User: The target is the copper chaperone PCu(A)C from Paracoccaceae.

Target sequence: MKQRSLISAAAAMVVLGAAATQAQEASAPGLEISGGFFRAAPMAGGNGAGFVTIHSTGPADVLLAFSTPACERPELHTHLNEDGIMKMRQVPSIEVPAGGNAVLQPGGLHLMCIGLTAKLAMGDLVPVTLEFQNAGKVEVNLPVKGPGAMN

Starting minibinder: MTLEEKIEKLVEEGFNPKKHYELYKEAKKNGTSFQEYMKLFMKALMKKKGLDFKKYYDKWKKLIPEPKDGEEFISILEAVFIALYGLDDELQ

Modelled complex:
């Protein structure tokens, strides 16, 4: 049921502001998506970086891919540090432990966009589809934060 | 070596954000602003990747705030590095 589901139940008026940001949470049975954002980027054609926390309240799952109209080539990446040199590497998937978290955060695992289709301005919302092996597709809207945001 | 040449050397060695922060702290003692350091960093990085410096720097300059501390300095340099990663993979 949705009624913009949160709504109402919790507190009618407060829900208005929460509805504007409820896109950061997605509800699939056993999965909770939270804390997500993309960093601002000043022009199309460059790369974008997005972050999100994925919690399983039940069985393990695997994030296989993401997609968004904002990105031509979405990839899952991690950072490697070799004697202080930071490198990025694509990974084929990100595991979500049973009852645990997959944390995509600056300096670690991230949603890498190679080829933004437009600039990302602070305050924009980026619609993202996360594709899980077991839960299937889960949709979430991620806010755009500053270019060097850490959370 | 000039500050610009030191930054170019670090960029040629690979992206090491901690070494950039150390160099920035030294340069700051000699009067270099964060904006001047960032300009030289972006210039060196774009030169290595074969990108038009003026095209990209003017857009990024308006977006990048002055960092409050070393953590934010490193985060901003990382964000710029990621944004330009792979744009010129066909160049050596």
């Amino acid at each position: 049921m949705k009624q913009r589901s949160l709504i109402s139940a919790a507190a009618a008026m407060v829900v208005l502001g929460a509805a504007a940001t409820q896109a950061q949470e997605a509800s699939a049975p056993g999965l909770e998506i939270s804390g997500g954002f993309f960093r601002a980027a000043p022009m199309a054609g460059g790369n974008g970086a997005g972050f999100v926390t994925i919690h399983s309240t039940g069985p393990a799952d695997v994030l296989l891919a993401f997609s968004t109209p904002a990105c031509e080539r979405p990839e899952l990446h991690t950072h490697l540090n070799e004697d202080g040199i930071m490198k990025m590497r694509q990974v084929p998937s990100i595991e979500v432990p049973a009852g645990g978290n997959a944390v995509l955060q600056p300096g670690g695992l991230h949603l890498m966009c190679i080829g933004l289709t437009a600039k990302l301005a602070m305050g924009d919302l980026v619609p993202v589809t996360l594709e899980f092996q077991n839960a299937g597709k889960v949709e979430v809207n991620l806010p755009v934060k500053g270019p060097g945001a850490m959370n | 070596m000039t500050l610009e040449e030191k930054i170019e050397k670090l960029v040629e060695e690979g992206f090491n954000p901690k070494k950039h922060y150390e160099l920035y702290k030294e340069a700051k003692k000699n009067g270099t602003s964060f904006q001047e350091y960032m300009k030289l960093f972006m210039k060196a990085l774009m030169k290595k990747k074969g990108l038009d410096f003026k095209k990209y720097y003017d857009k990024w300059k308006k977006l990048i705030p002055e960092p409050k501390d070393g953590e934010e300095f490193i985060s901003i340099l990382e964000a710029v590095f990621i944004a330009l990663y792979g744009l010129d993979d066909e160049l050596q």

Reply: All structures and effects on binding here are computed, and none has been checked by experiment.

User: The first trial is E78Y/I82Q/A83L. The binder's E78 touches the target's M86, I82 lies against H79, M88 and M112, and A83 shares a backbone hydrogen bond with N47. What happens?

Reply: The predicted loss is large, so the starting design stays the template. Y78 still touches M86, but L83 only grazes N47. Q82 hydrogen-bonds to the target's H110 while leaving H79 and M112. A polar amide probably suits this methionine-rich patch poorly.

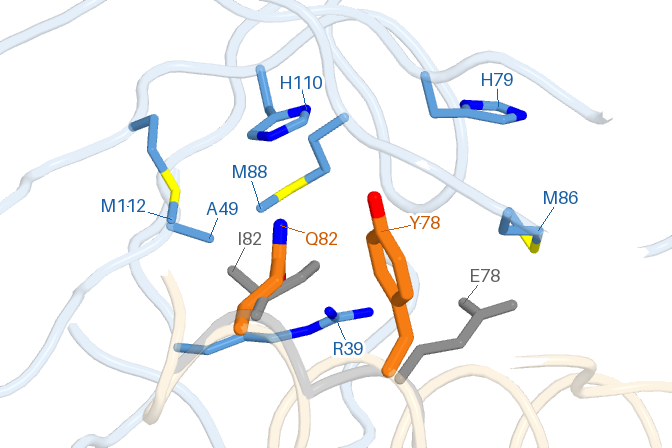
I82Q and E78Y near the target's H79, M86, M88 and H110, with old side chains gray, new ones orange and target residues blue. Dashes in these pictures mark polar contacts in a single prediction; the text follows the consensus of the predictions, so the two can differ.

User: What about K59E/L63D? K59 rests on the target's P42 and M43, and L63 on A40, A41, P42 and P147.

Reply: The modelled interaction gets much weaker. E59 hardly reaches P42, and D63 trades its packing for a salt bridge with the target's K119. That charge pair seems a poor substitute for covering a nonpolar loop.

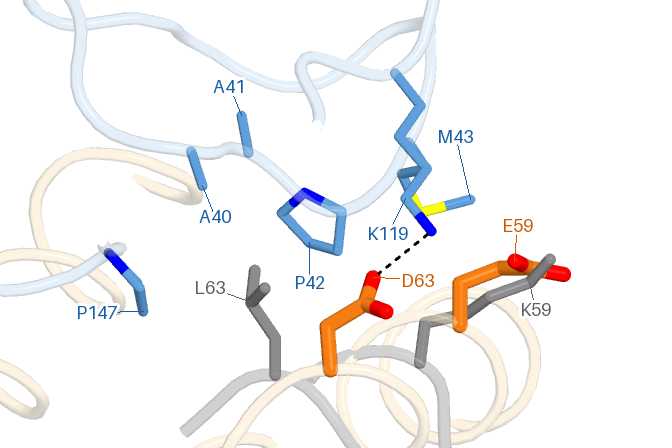
L63D and K59E with the target's A40 to M43, K119 and P147.

User: Next is E13D/S75N. E13 grazes the target's I85, while S75 touches M150 and hydrogen-bonds to R39 and the G148 backbone.

Reply: This brings a predicted gain and becomes the template. D13 remains marginal. N75 loses both hydrogen bonds but packs against G148 and M150, while the binder's E71 reaches M150 and its E72 and I76 reach G148. A closer fit along this target loop may explain the gain, though neither change is tested alone.

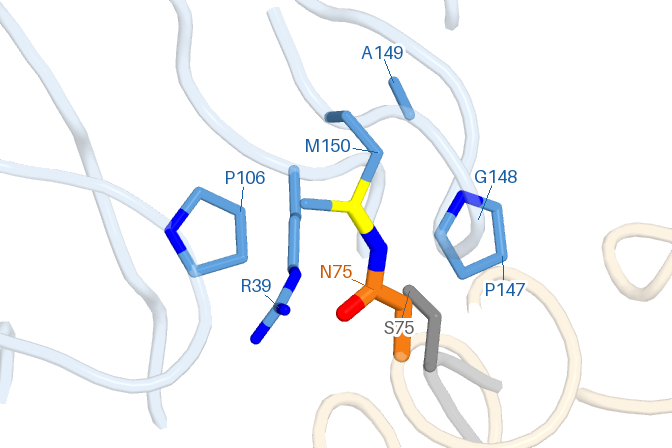
S75N beside the target's R39, G148 and M150.

User: And N16T/E72D? N16 touches the target's G84 and I85, and E72 touches G148.

Reply: There is a predicted loss. T16 keeps only I85, and the shorter D72 has no steady partner. The binder's E71 and I76 also lose contact, as does a salt bridge that the template's E78 makes with the target's R39, so the helix may sit less snugly.

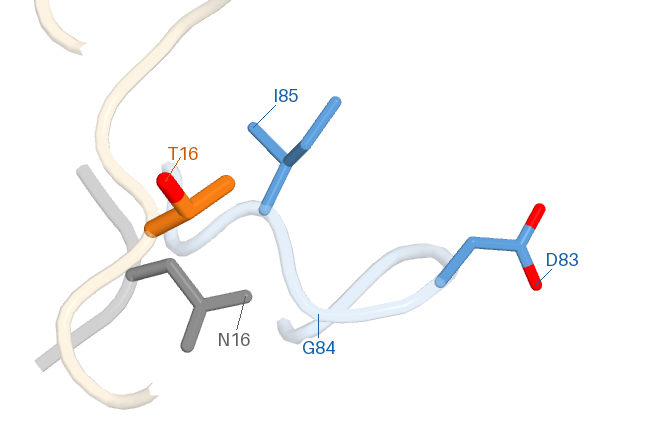
N16T next to the target's D83, G84 and I85.

User: How does G14P/L63I/E72N fare? G14 skims the target's I85, L63 covers A40 to P42, and E72 meets G148.

Reply: Predicted binding is about the same, and the template stays. P14 packs against I85, I63 against A40, P42 and P147, and N72 hydrogen-bonds to the G148 backbone, while a few other contacts fade. Isoleucine plausibly does leucine's nonpolar job.

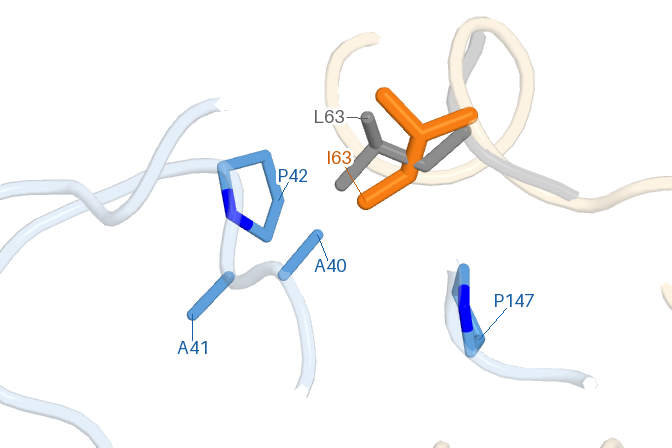
L63I against the target's A40, A41, P42 and P147.

User: Take A79W/Y85M/L87Y. A79 faces the target's R39 and P147. Y85 lies on M88 and M112, with its backbone bonded to N47, and L87 brushes G45 and G46.

Reply: The modelled interaction weakens. W79 adds contact with A40 and Y87 with M43, but M85 barely reaches N47 and leaves both methionines. The binder's E71, N75 and I76 lose contacts too. Losing the ring at 85, or crowding at 79, could outweigh the additions.

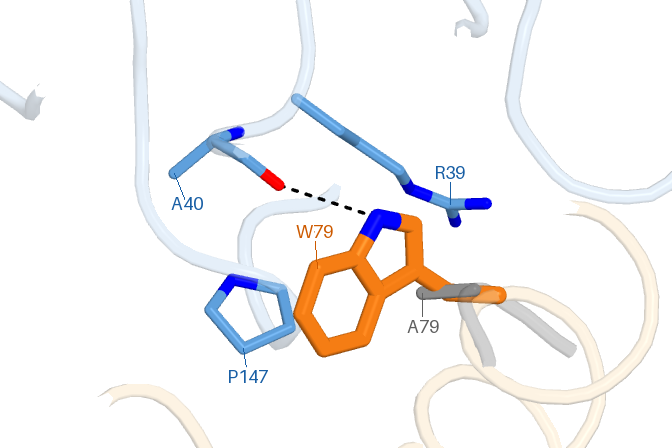
A79W among the target's R39, A40 and P147.

User: What does Y56L/K59E do? Both binder residues touch the target's M43, and K59 also touches P42.

Reply: It gives a predicted loss. L56 holds on to M43, but E59 keeps only P42, and the binder's E71, E72 and N75 lose contacts with M150 or G148. Lysine's longer hydrocarbon stretch may suit this nonpolar spot better than glutamate.

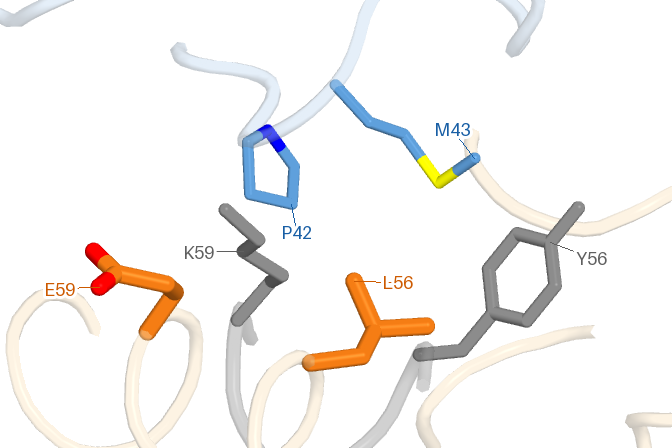
K59E and Y56L beside the target's P42 and M43.

User: Now E71F/E78F. E71 touches the target's M150. E78 forms the salt bridge with R39 and hydrogen-bonds to H79 and the G107 backbone.

Reply: A large predicted loss follows. F71 still touches M150, and F78 rests on H79 and M86, but phenylalanine's ring cannot replace those polar bonds. Their removal is a likely cause, although the binder's L63 also slips off A40 and A41.

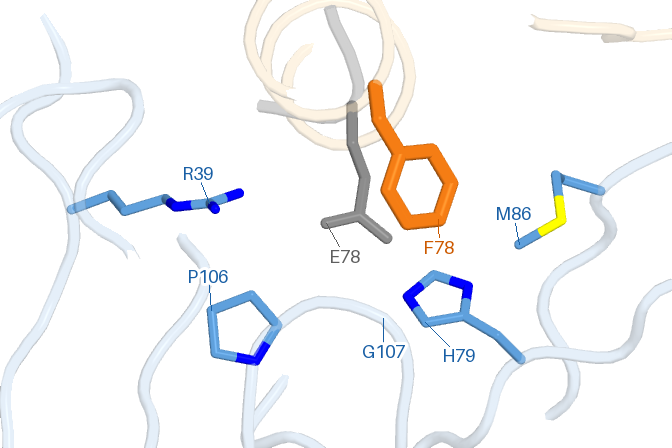
E78F near the target's R39, H79, M86 and G107.

User: What about P17W/K55E/P65M? P17 sits on the target's M86, while K55 and P65 just skim M43 and P147, respectively.

Reply: The modelled interaction gets weaker. W17 keeps M86 and adds a backbone hydrogen bond with G84, while E55 and M65 make no lasting contact. The contacts don't clearly explain the loss.

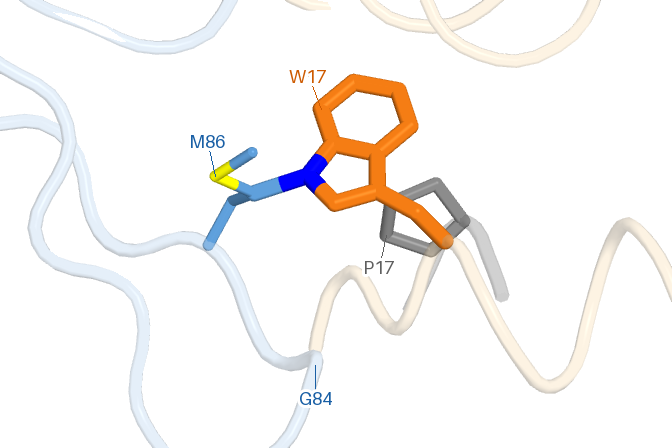
P17W by the target's G84 and M86.

User: Then L63E/E71I/I82T? L63 covers the target's A40 to P42, E71 meets M150, and I82 contacts H79, M88, M112 and, through its backbone, N47.

Reply: Here the predicted loss is large. E63 touches only P147, I71 loses its partner, and T82 keeps the methionines but not H79 or N47. Making both 63 and 82 more polar probably weakens two separate packing sites.

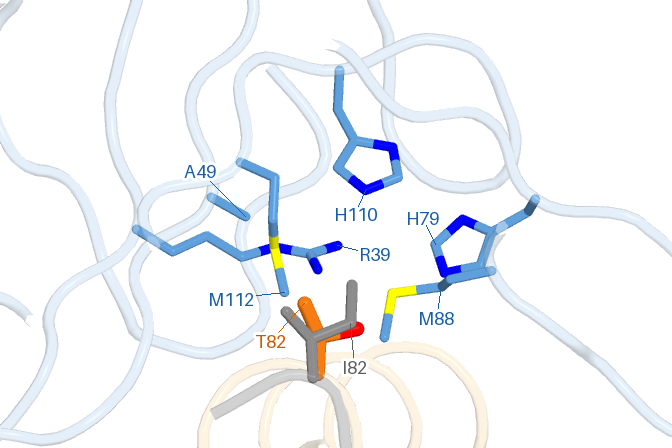
I82T with the target's H79, M88 and M112.

User: How about I82W/L84P/L87N? I82 occupies that same methionine patch, while L84 grazes the target's N47, and L87 its G45 and G46.

Reply: The result is a large predicted loss, with no reliable bound arrangement from which to read contacts. Proline may disrupt the binder's helix, or tryptophan may be too bulky, but both are guesses.

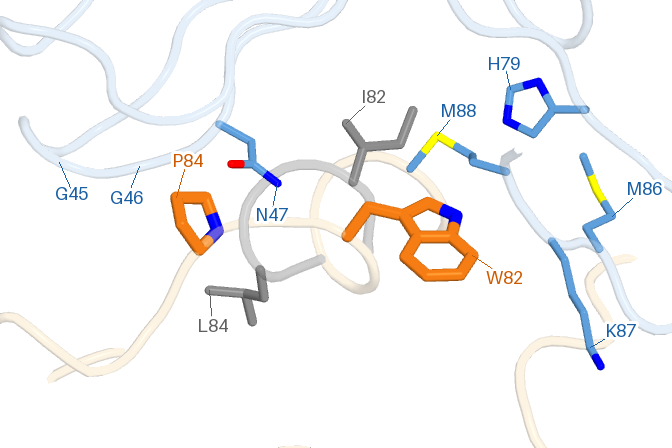
I82W and L84P with the target's N47, H79, M86 and M88.

User: Consider L63W/A79D/Y85H. L63 lies on the target's A40 to P42, A79 on R39 and P147, and Y85 on M88 and M112, with a backbone bond to N47.

Reply: The modelled interaction becomes far weaker. W63 extends to L120 and A121, and D79 bonds with R39 and the G148 backbone, yet H85 keeps only M88. The binder's P17, E71 and E72 lose contacts as well. The new contacts may come at the expense of overall fit.

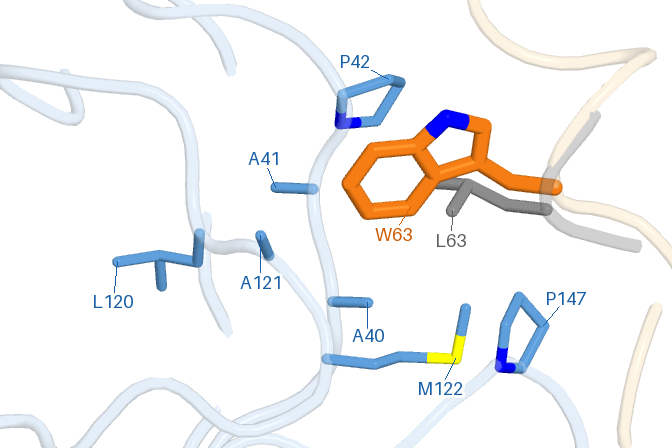
L63W near the target's A40 to P42, L120 and A121.

User: What of D13K/I64L/A83N? D13 and I64 barely reach the target's I85 and P147, respectively, and A83 has its backbone bond with N47.

Reply: The modelled interaction gets stronger, and this becomes the template. K13 stays marginal and L64 has no steady contact. N83 keeps the backbone bond and adds another hydrogen bond to the N47 backbone, while the binder's I76 gains P147 and E78 packs against R39. The added bond is a plausible contributor, but its effect isn't isolated.

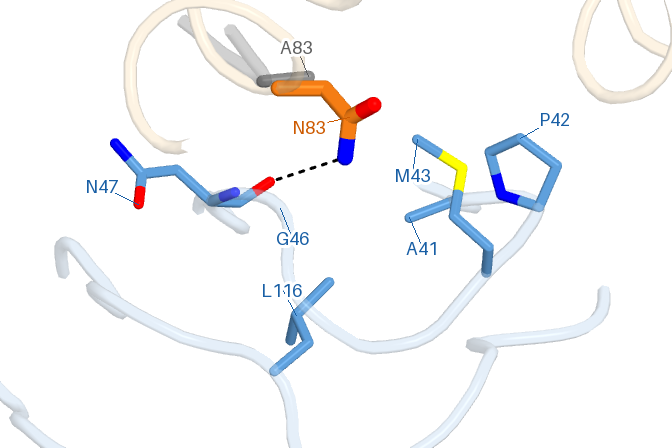
A83N beside the target's G46 and N47.

User: And K59E/W60F/E78D? K59 touches the target's P42 and M43, W60 touches P42 and P147, and E78 bonds with R39, H79 and G107.

Reply: That is a predicted loss. E59 keeps both partners this time, but F60 loses P147. D78 retains its bonds to R39 and H79 while losing the G107 bond and its packing. Shorter reach at 60 and 78 may be responsible.

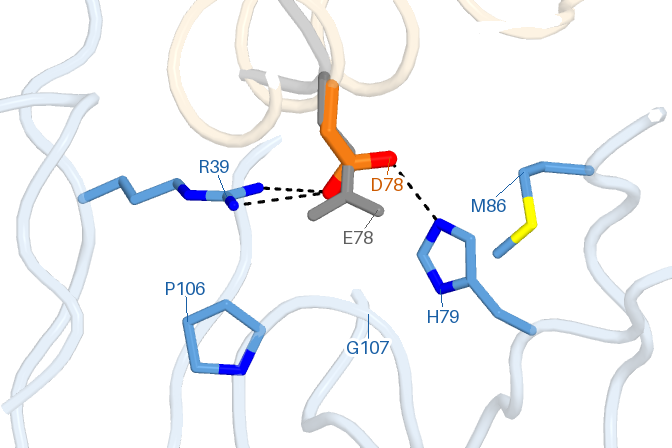
E78D with the target's R39, H79 and G107.

User: What happens with Y56L/L63I/F81K? Y56 touches the target's M43, L63 touches A40 and P42, and F81 touches M88.

Reply: Predicted binding is essentially unchanged, so the template stays. L56 keeps M43, I63 adds A41, and K81 has no steady contact. Positions 56 and 81 appear tolerant, unless the effects cancel.

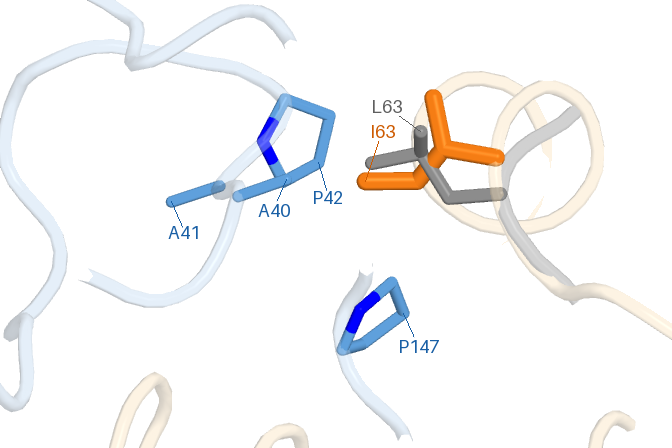
L63I alongside the target's A40, A41, P42 and P147.

User: Which design is best overall?

Reply: The current template, carrying E13K/I64L/S75N/A83N relative to the start. It shows a large predicted gain over the starting design, and its interface is modelled with confidence.

Final sequence: MTLEEKIEKLVEKGFNPKKHYELYKEAKKNGTSFQEYMKLFMKALMKKKGLDFKKYYDKWKKLLPEPKDGEEFINILEAVFINLYGLDDELQ

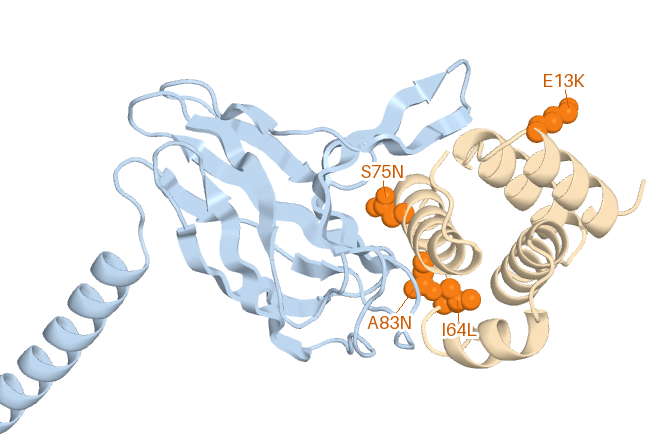
The final complex, with the target pale blue, the binder pale orange and side chains that differ from the start as orange spheres.

User: What does this target want from a binder?

Reply: The predictions favor nonpolar packing at two sites, with well-placed polar bonds nearby, though every trial combines changes and so each preference is an inference. The target's A40 to M43 loop suits leucine or isoleucine at binder position 63, supported by K59 and W60. Its M88 and M112 patch suits I82, with Y85 alongside.

Between these sites, the predictions favor E78 reaching the target's R39, H79 and G107, and a small A79 next to it. Asparagines at 75 and 83 suit the target's backbone at G148 and N47. The binder's F15 to P17 add contacts along the target's G84 to M86.

The changes to avoid are those that recur in predicted losses: acidic residues at 59 or 63, aromatic rings at 78, and replacements for A79, I82 or Y85. An extra salt bridge or a bigger side chain does not by itself bring a predicted gain.